# Designing a minibinder for a PucR family regulator

The target is a PucR family transcriptional regulator from Actinomycetes, possibly a single domain of it. The site is mostly helical and mixes hydrophobic and charged side chains. All structures and outcomes here come from modelling, and none is an experimental result.

Target sequence: MIDTSALHSAGTGPPVPAESSVEVDRIRRRFTELSVRAAEEAAGLVRRLLDELAEQLAQPSVPDLGAAVIPDQLAVLVFDIYAAGGGSDLTERLTALRRSLP

Starting binder, 92 residues: SEERIEEILRYARQLRRLIERGEPSEEAPRIIQKIADLVEDPAELERVFERIRREAEEEGFSFEDVEAFFLLIFRLLRFRRYQRGEEEEEEQ

The predicted pose of the binder on its target:
């Protein structure tokens, strides 16, 4: 039996603000533009934020499933943060992350 | 339906094989999306996950990575259902 208790915490906070959605989409697009090597570097940078968001949600570290799924992992964690009501400053953090990508 | 669950299982087994071979390719996100599109009820995905878990254990493969991918699919399913609720007009 899989533990889905963390999945039941959604739905009480606001939806993802447009500003955060835009930044997630820009990061996703950047990953489609990068070479394999650059995407691996970018994945390392995004993972730092993923780990911080997972810690905020009291979840285990986000597993490394390869660079190809990093944008999906980011999207779901950003959604989970806002659903839990904890998204203050998240847009700024996403923008800083996007600007740091190769 | 039984046909839909069998189709989900086929994709789930493909995903498991990609995971077991190491670094998943661009195929993994596509397979994840296919599974999320097919699942109508989270209980269906739970049943599929349990079967894949047992198969992996019987074959002696690591379950940790398989579980991580399934948790990602569960989160994507919830995310997409939330978006559908916001995009759909209020029901009559």
């Amino acid at each position: 039996m899989i533990d889905t208790s963390a999945l039941h915490s959604a739905g009480t906070g606001p939806p993802v603000p447009a500003e955060s959605s835009v930044e997630v989409d820009r990061i996703r697009r950047r990953f489609t533009e990068l070479s394999v090597r650059a995407a691996e570097e970018a994945a390392g940078l995004v993972r730092r934020l993923l780990d911080e968001l997972a810690e905020q949600l009291a979840q285990p570290s986000v597993p490394d499933l390869g660079a190809a799924v990093i944008p999906d992992q980011l999207a779901v964690l950003v959604f989970d943060i806002y659903a839990a009501g904890g998204g203050s400053d998240l847009t700024e953090r996403l923008t800083a992350l996007r600007r740091s990508l190769p | 339906s039984e046909e839909r669950i069998e189709e989900i299982l086929r994709y789930a087994r493909q995903l498991r094989r990609l995971i077991e071979r190491g670094e998943p390719s661009e195929e993994a996100p596509r397979i994840i999306q296919k599974i999320a599109d097919l699942v109508e009820d989270p209980a269906e995905l739970e049943r599929v996950f349990e079967r894949i878990r047992r198969e992996a254990e019987e074959e002696g493969f690591s379950f940790e990575d398989v579980e991580a991918f399934f948790l990602l699919i569960f989160r994507l399913l919830r995310f997409r259902r939330y978006q559908r609720g916001e995009e759909e007009e209020e029901e009559q």

The binder initially docks mainly through helix 4, along target Leu65, Gln73, Val76 and Phe79. Every change is to the binder, and each variant is built from and compared with the best design so far.

## Variant 1: P29S, F69Y, F79P

What do P29S, F69Y and F79P do together?

Prediction: Predicted affinity rises sharply, and all three changes are carried forward. In helix 2, Ser29 trades proline's packing on target Ala68 and Val69 for a hydrogen bond to target Asp72. In helix 4, Tyr69 still packs on target Leu65 and adds a hydrogen bond to its backbone, while Pro79 keeps target Phe79 but loses target Ala75. The new hydroxyls plausibly help, although the pose also shifts and no change is tested alone.

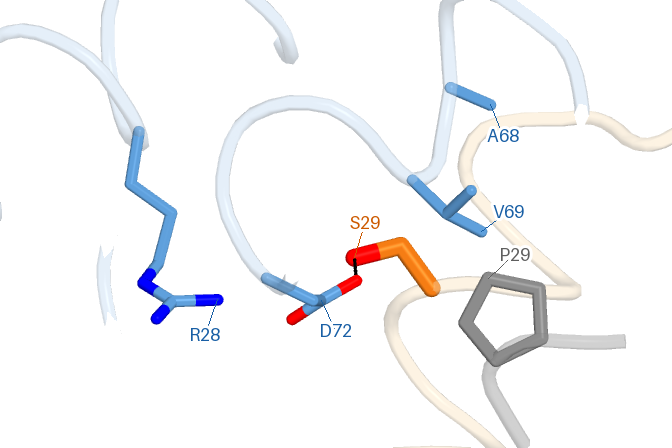
P29S near target Ala68, Val69 and Asp72, with the old side chain gray, the new one orange and target residues blue. These views use one predicted model apiece and draw its polar contacts as dashes; some don't hold up in repeat predictions, and the text doesn't count them.

## Variant 2: P24L, S29V, P79I

How do the aliphatic changes P24L, S29V and P79I fare?

Prediction: Predicted affinity is much lower. Val29 packs on target Ala68 and Val69 but cannot hydrogen-bond to target Asp72, which binder Gln33 now does. Ile79 adds contact with target Val76, and loop residue Leu24 only grazes the target. The extra packing may not make up for the lost serine hydroxyl.

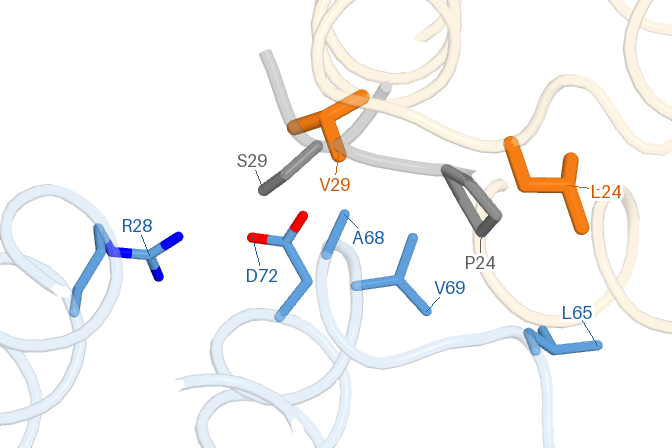
S29V and P24L near target Leu65, Ala68, Val69 and Asp72.

## Variant 3: Q33L, Y69F, Y82H

What follows from Q33L, Y69F and Y82H?

Prediction: Predicted affinity falls steeply, and no reliable pose emerges. Phe69 lacks the hydroxyl that can bond to target Leu65, His82 shrinks the ring lying on target Pro15, and Leu33 puts a nonpolar group near target Arg28 and Asp72. Any of these could contribute.

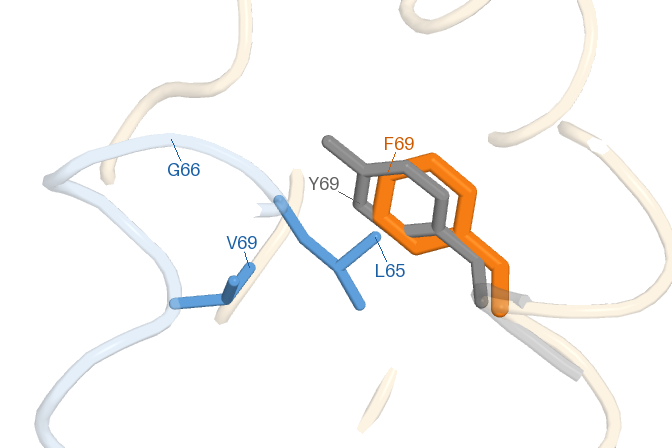
Y69F beside target Leu65 and Val69, overlaid on the earlier pose.

## Variant 4: Y69S, L76E, P79A

What about Y69S, L76E and P79A?

Prediction: These are predicted to diminish binding greatly, leaving the pose uncertain. The original side chains pack on target Leu65, Val76 and Phe79, respectively. Shrinking two and charging the other probably weakens helix 4's hydrophobic face.

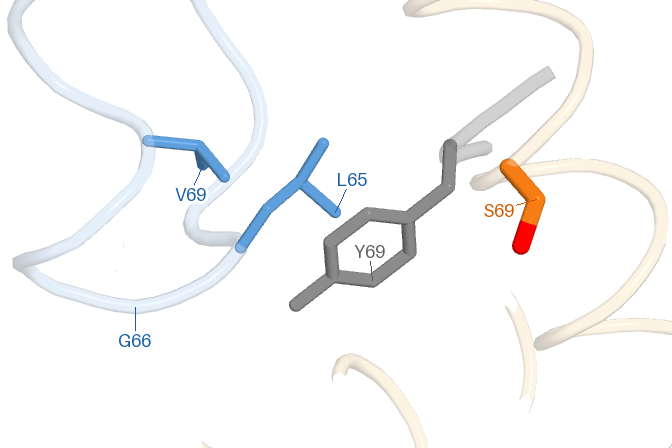
Y69S beside target Leu65 and Val69, overlaid on the earlier pose.

## Variant 5: P24G, L72G, Y82I

Where do P24G, L72G and Y82I lead?

Prediction: Predicted affinity is far lower, with no dependable placement. Glycine removes the leucine resting on target Asp72 and Gln73 and may loosen helix 4. Ile82 removes the ring on target Pro15, whereas binder Pro24 has little contact to lose.

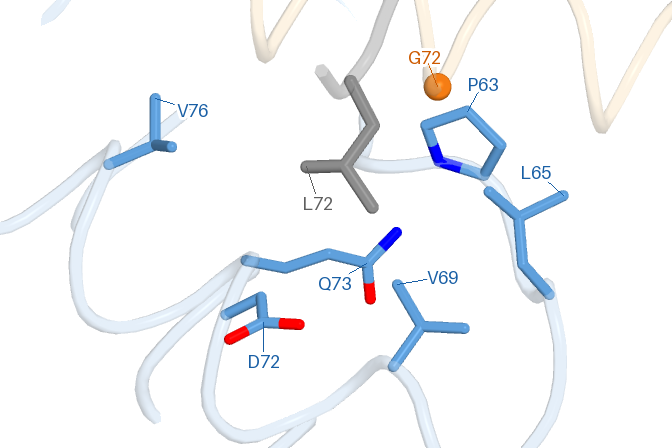
L72G near target Asp72, Gln73 and Val76.

## Variant 6: Y69E, R75L, P79N

How does the binder respond to Y69E, R75L and P79N?

Prediction: Predicted affinity falls heavily, and docking is unresolved. Binder Arg75 hydrogen-bonds to target Gln59, packs on target Val76 and forms a salt bridge with target Asp80; leucine could supply only the packing. Glu69 and Asn79 also put polar groups at hydrophobic contacts.

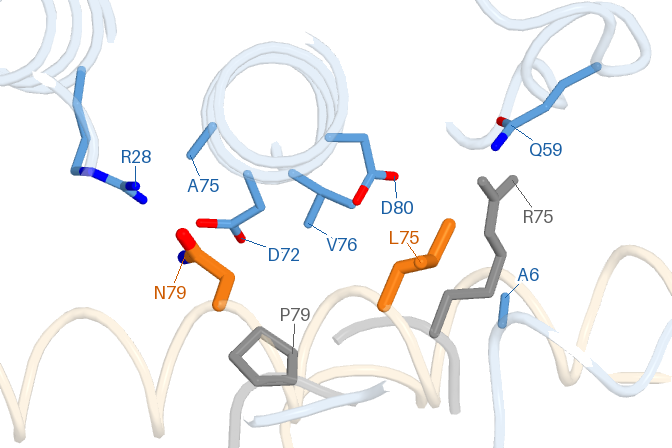
R75L and P79N near target Gln59, Val76 and Asp80.

## Variant 7: S25W, R75L, R78H

What happens with S25W, R75L and R78H?

Prediction: Predicted affinity is much lower, without a trustworthy pose. Leu75 cannot pair with target Asp80, and His78 shortens the side chain lying on target Phe79. Trp25 adds bulk to a loop that only brushes target Ala68.

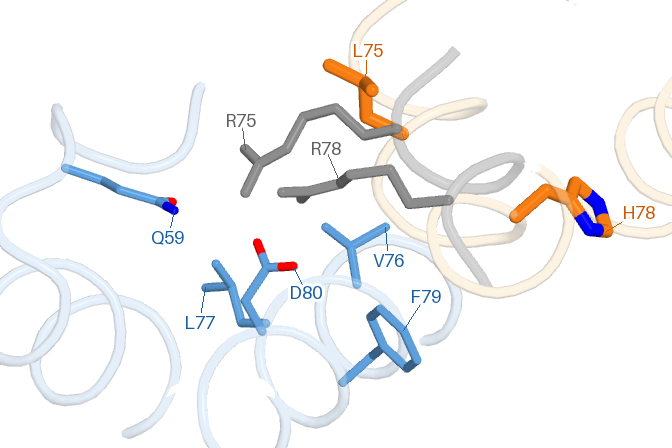
R75L and R78H near target Gln59, Phe79 and Asp80, overlaid on the earlier pose.

## Variant 8: E26Q, L72M, R75F

What is the effect of E26Q, L72M and R75F?

Prediction: The combination is predicted to diminish binding severely, and the pose is unsettled. Gln26, replacing a helix 2 glutamate on target Thr32, and Met72 are fairly conservative. The likelier cause is Phe75, which offers target Gln59 and Asp80 no polar partner.

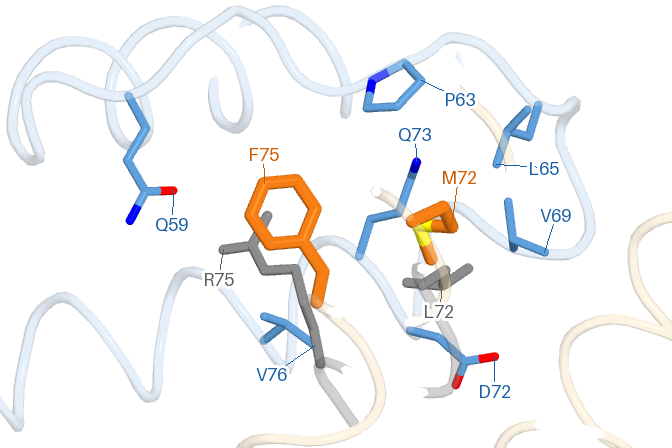
L72M and R75F near target Gln59, Asp72, Gln73 and Val76.

## Variant 9: I8V, E26R, Q33R

How do I8V, E26R and Q33R compare?

Prediction: Predicted affinity is about the same, so none is kept. In a shifted pose, Arg26 retains packing on target Thr32 and adds hydrogen bonds to the backbone of target Phe31 and Leu34. Arg33 forms a salt bridge with target Asp72 but presses against positively charged target Arg28, which may offset the gains. Position 8, in helix 1, makes no lasting contact either way.

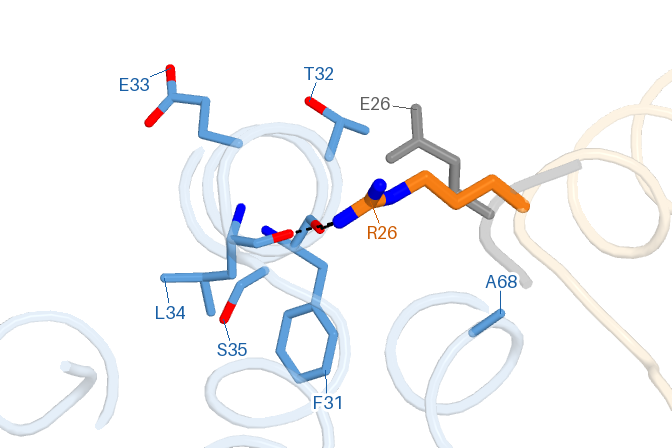
E26R near target Phe31, Thr32 and Leu34.

## Variant 10: P24W, S25F, P79Y

What do the aromatic changes P24W, S25F and P79Y bring?

Prediction: Predicted affinity falls a long way. The pose shifts, with Phe25 packing on target Ala68, Tyr79 on target Ala75 and Phe79, and Trp24 finding no stable partner. These contacts do not explain the loss.

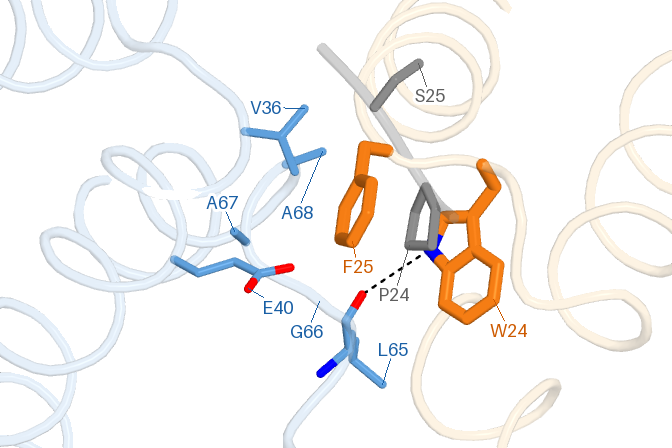
S25F and P24W near target Leu65 and Ala68.

## Variant 11: L72K, R78H, P79I

What comes of L72K, R78H and P79I?

Prediction: Predicted affinity is far lower, and the binder cannot be placed reliably. Lysine might seem suited to target Asp72, but it gives up leucine's compact packing surface. Both other changes alter side chains touching target Phe79, so the cause is unclear.

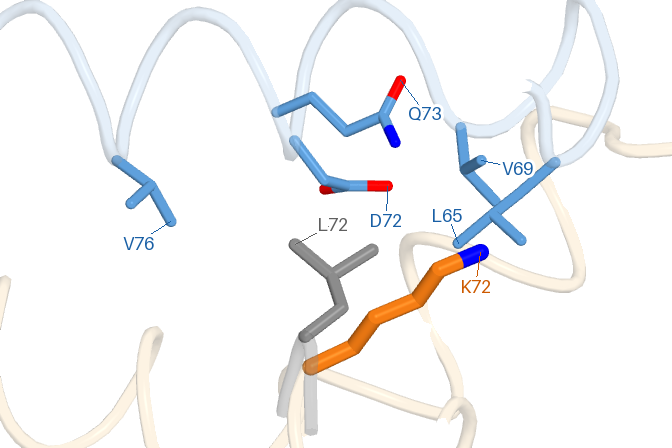
L72K near target Asp72 and Gln73, overlaid on the earlier pose.

## Variant 12: E26H, R78H, Y82F

How does the design take E26H, R78H and Y82F?

Prediction: Predicted affinity falls markedly, with no convincing pose. The replaced residues pack on target Thr32, Phe79 and Pro15, respectively. Phe82 keeps an aromatic ring, so the histidines are more suspect; His78 may be too short to lie along target Phe79.

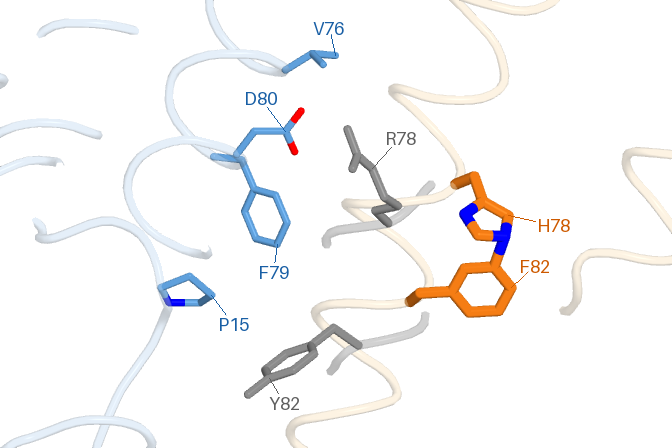
Y82F and R78H near target Pro15 and Phe79, overlaid on the earlier pose.

## Variant 13: S25W, Y69D, R75I

What results from S25W, Y69D and R75I?

Prediction: The set is predicted to diminish binding strongly, leaving docking in doubt. Besides enlarging the loop, it removes the ring on target Leu65 and the charge paired with target Asp80, probably weakening two anchors at once.

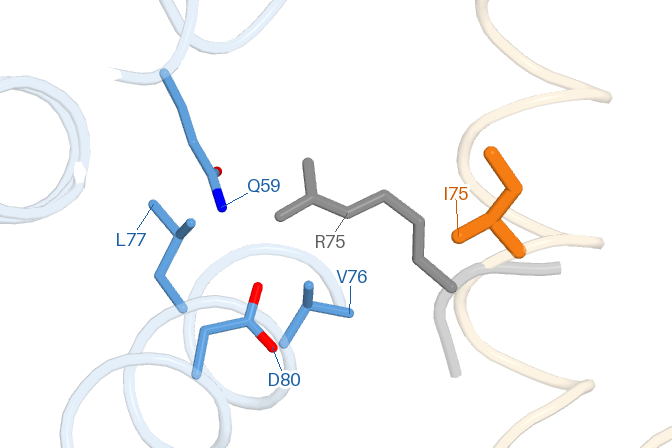
R75I near target Gln59, Val76 and Asp80, overlaid on the earlier pose.

## Variant 14: Y69W, L76M, Y82W

Do Y69W, L76M and Y82W alter the picture?

Prediction: Predicted affinity is essentially unchanged, and the changes are set aside. As the pose shifts, Trp69 loses the backbone hydrogen bond but packs on target Leu65 and Val69. Met76 moves from target Val76 to Asp72, and Trp82 stays on target Pro15. Tyrosine's hydrogen bond thus seems dispensable here, perhaps because broader packing and a new bond from binder Gln33 to target Asp72 compensate.

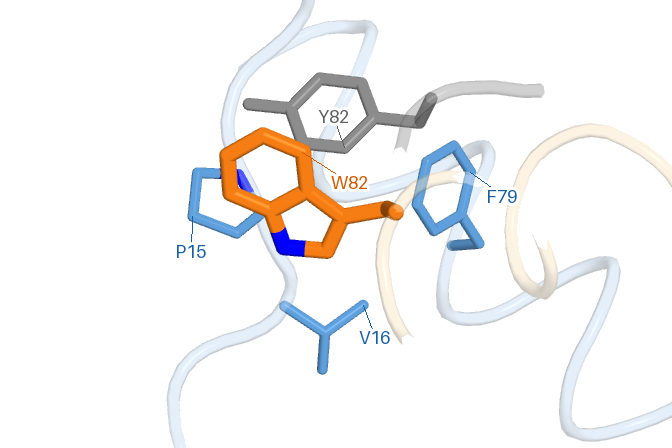
Y82W near target Pro15 and Phe79, with the earlier binder overlaid on the new pose.

## Variant 15: A68Y, L72I, R78P

How do A68Y, L72I and R78P work out?

Prediction: Predicted affinity is much lower, and no pose is well supported. Tyr68 may crowd target Leu65, where alanine fits, and Ile72 reshapes the contact with target Asp72 and Gln73. Pro78, directly before binder Pro79, could distort helix 4.

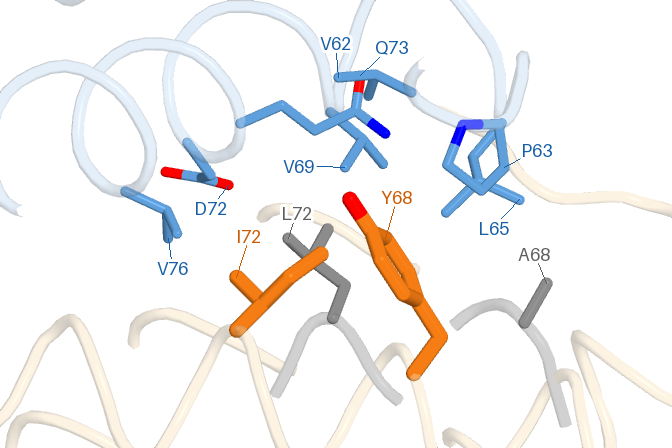
L72I and A68Y near target Leu65, Asp72 and Gln73.

## Variant 16: L72N, R75S, P79S

What do the polar changes L72N, R75S and P79S yield?

Prediction: Predicted affinity falls drastically, with the placement undetermined. Ser75 is probably too short to reach target Gln59 and Asp80, while Asn72 and Ser79 offer less nonpolar surface to target Gln73 and Phe79.

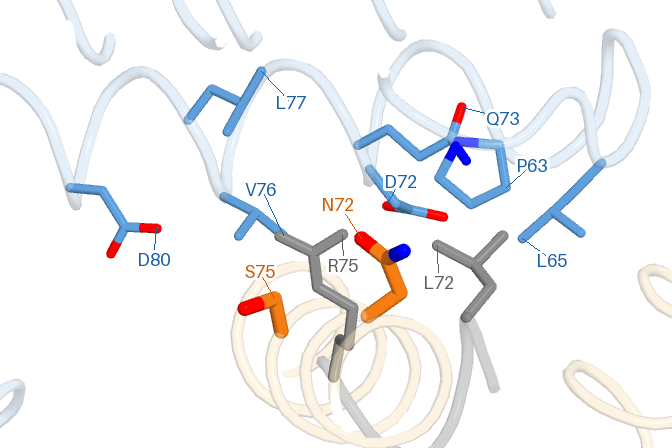
L72N and R75S near target Asp72, Gln73 and Asp80.

## Variant 17: S25Q, E26Q, Y69R

What is the outcome of S25Q, E26Q and Y69R?

Prediction: Predicted affinity is far lower, and the pose is unreliable. The glutamines are milder changes, beside target Ala68 and Thr32. Arg69 swaps a ring for a flexible, charged chain, a likely mismatch for target Leu65.

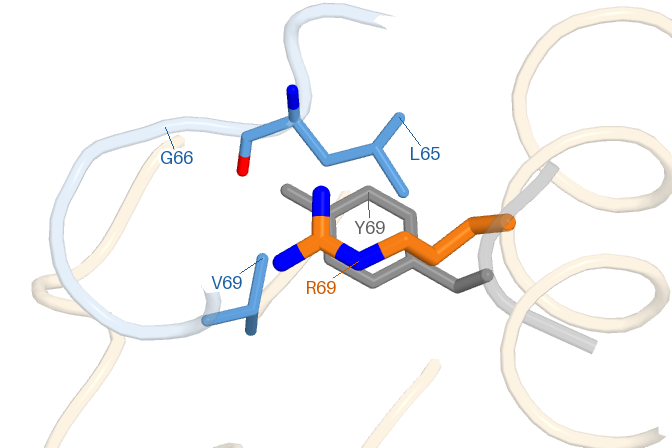
Y69R beside target Leu65 and Val69, overlaid on the earlier pose.

## Variant 18: E26F, Y69F, L72E

How does the interface handle E26F, Y69F and L72E?

Prediction: They are predicted to diminish binding greatly, with no clear docking. Glu72 may repel target Asp72, on which leucine packs. Phe69 also gives up the hydrogen bond to target Leu65, and Phe26 brings a bulky ring beside target Thr32.

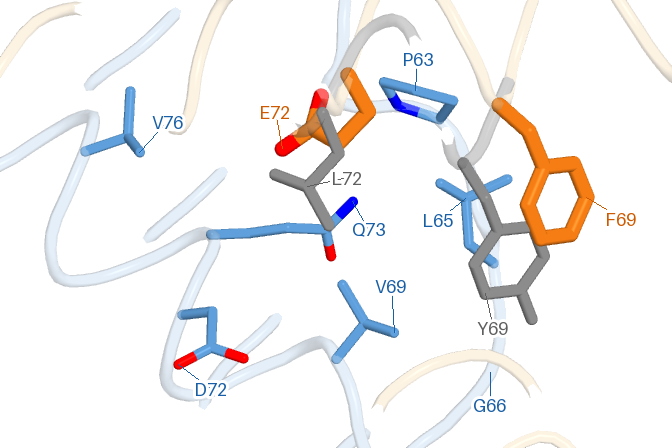
L72E and Y69F near target Leu65, Asp72 and Gln73.

## Variant 19: E26R, R78K, Q83A

What do E26R, R78K and Q83A produce?

Prediction: Predicted affinity is higher, and these changes are kept. The pose shifts, and Arg26 again adds hydrogen bonds to the backbone of target Phe31 and Leu34 while packing on target Thr32. Lys78 preserves packing on target Phe79, and position 83 has no consistent contact before or after. Arg26 plausibly helps, but it accompanies no gain in variant 9, so it cannot take sole credit.

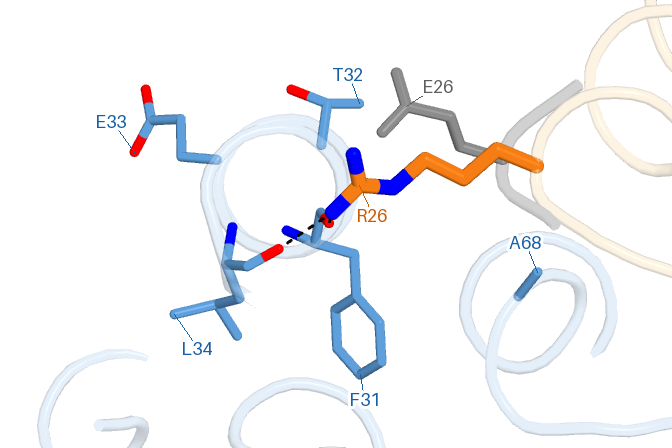
E26R near target Phe31, Thr32 and Leu34.

## What this target wants

Variant 19 is the overall best, combining E26R, P29S, F69Y, R78K, F79P and Q83A. Its modelled interface is confident, and its predicted affinity is far higher than the starting binder's.

Final sequence: SEERIEEILRYARQLRRLIERGEPSREASRIIQKIADLVEDPAELERVFERIRREAEEEGFSFEDVEAYFLLIFRLLKPRRYARGEEEEEEQ

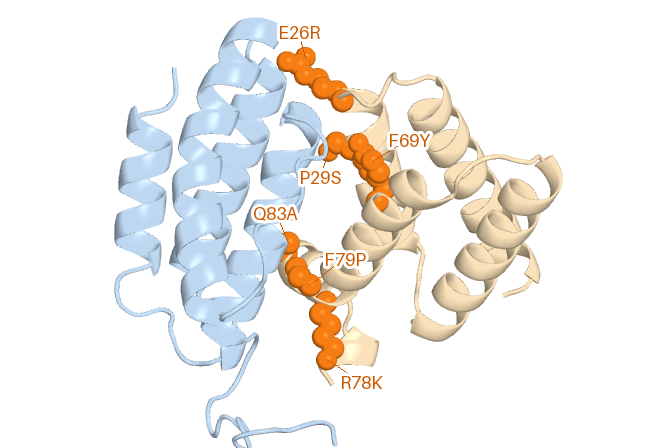
The final complex, with the target pale blue, the binder pale orange and side chains that differ from the start as orange spheres.

Because changes come in groups, each preference is an inference. On binder helix 4, the predictions favor a large aromatic at 69 against target Leu65, leucine at 72 against target Asp72 and Gln73, and arginine at 75 to reach target Gln59 and Asp80. They also favor a small residue at 68 and a hydrophobic one at 76. Lysine or arginine at 78 and proline at 79 suit target Phe79, and tyrosine or tryptophan at 82 suits target Pro15.

On helix 2, the predictions favor hydrogen-bond donors: serine at 29 for target Asp72, and arginine at 26 for the backbone of target Phe31 and Leu34.

They argue against replacing binder Leu72 or Arg75, and against small or charged residues at 69, acids at 72 or 76, histidine or proline at 78, and bulky groups at loop positions 24 and 25.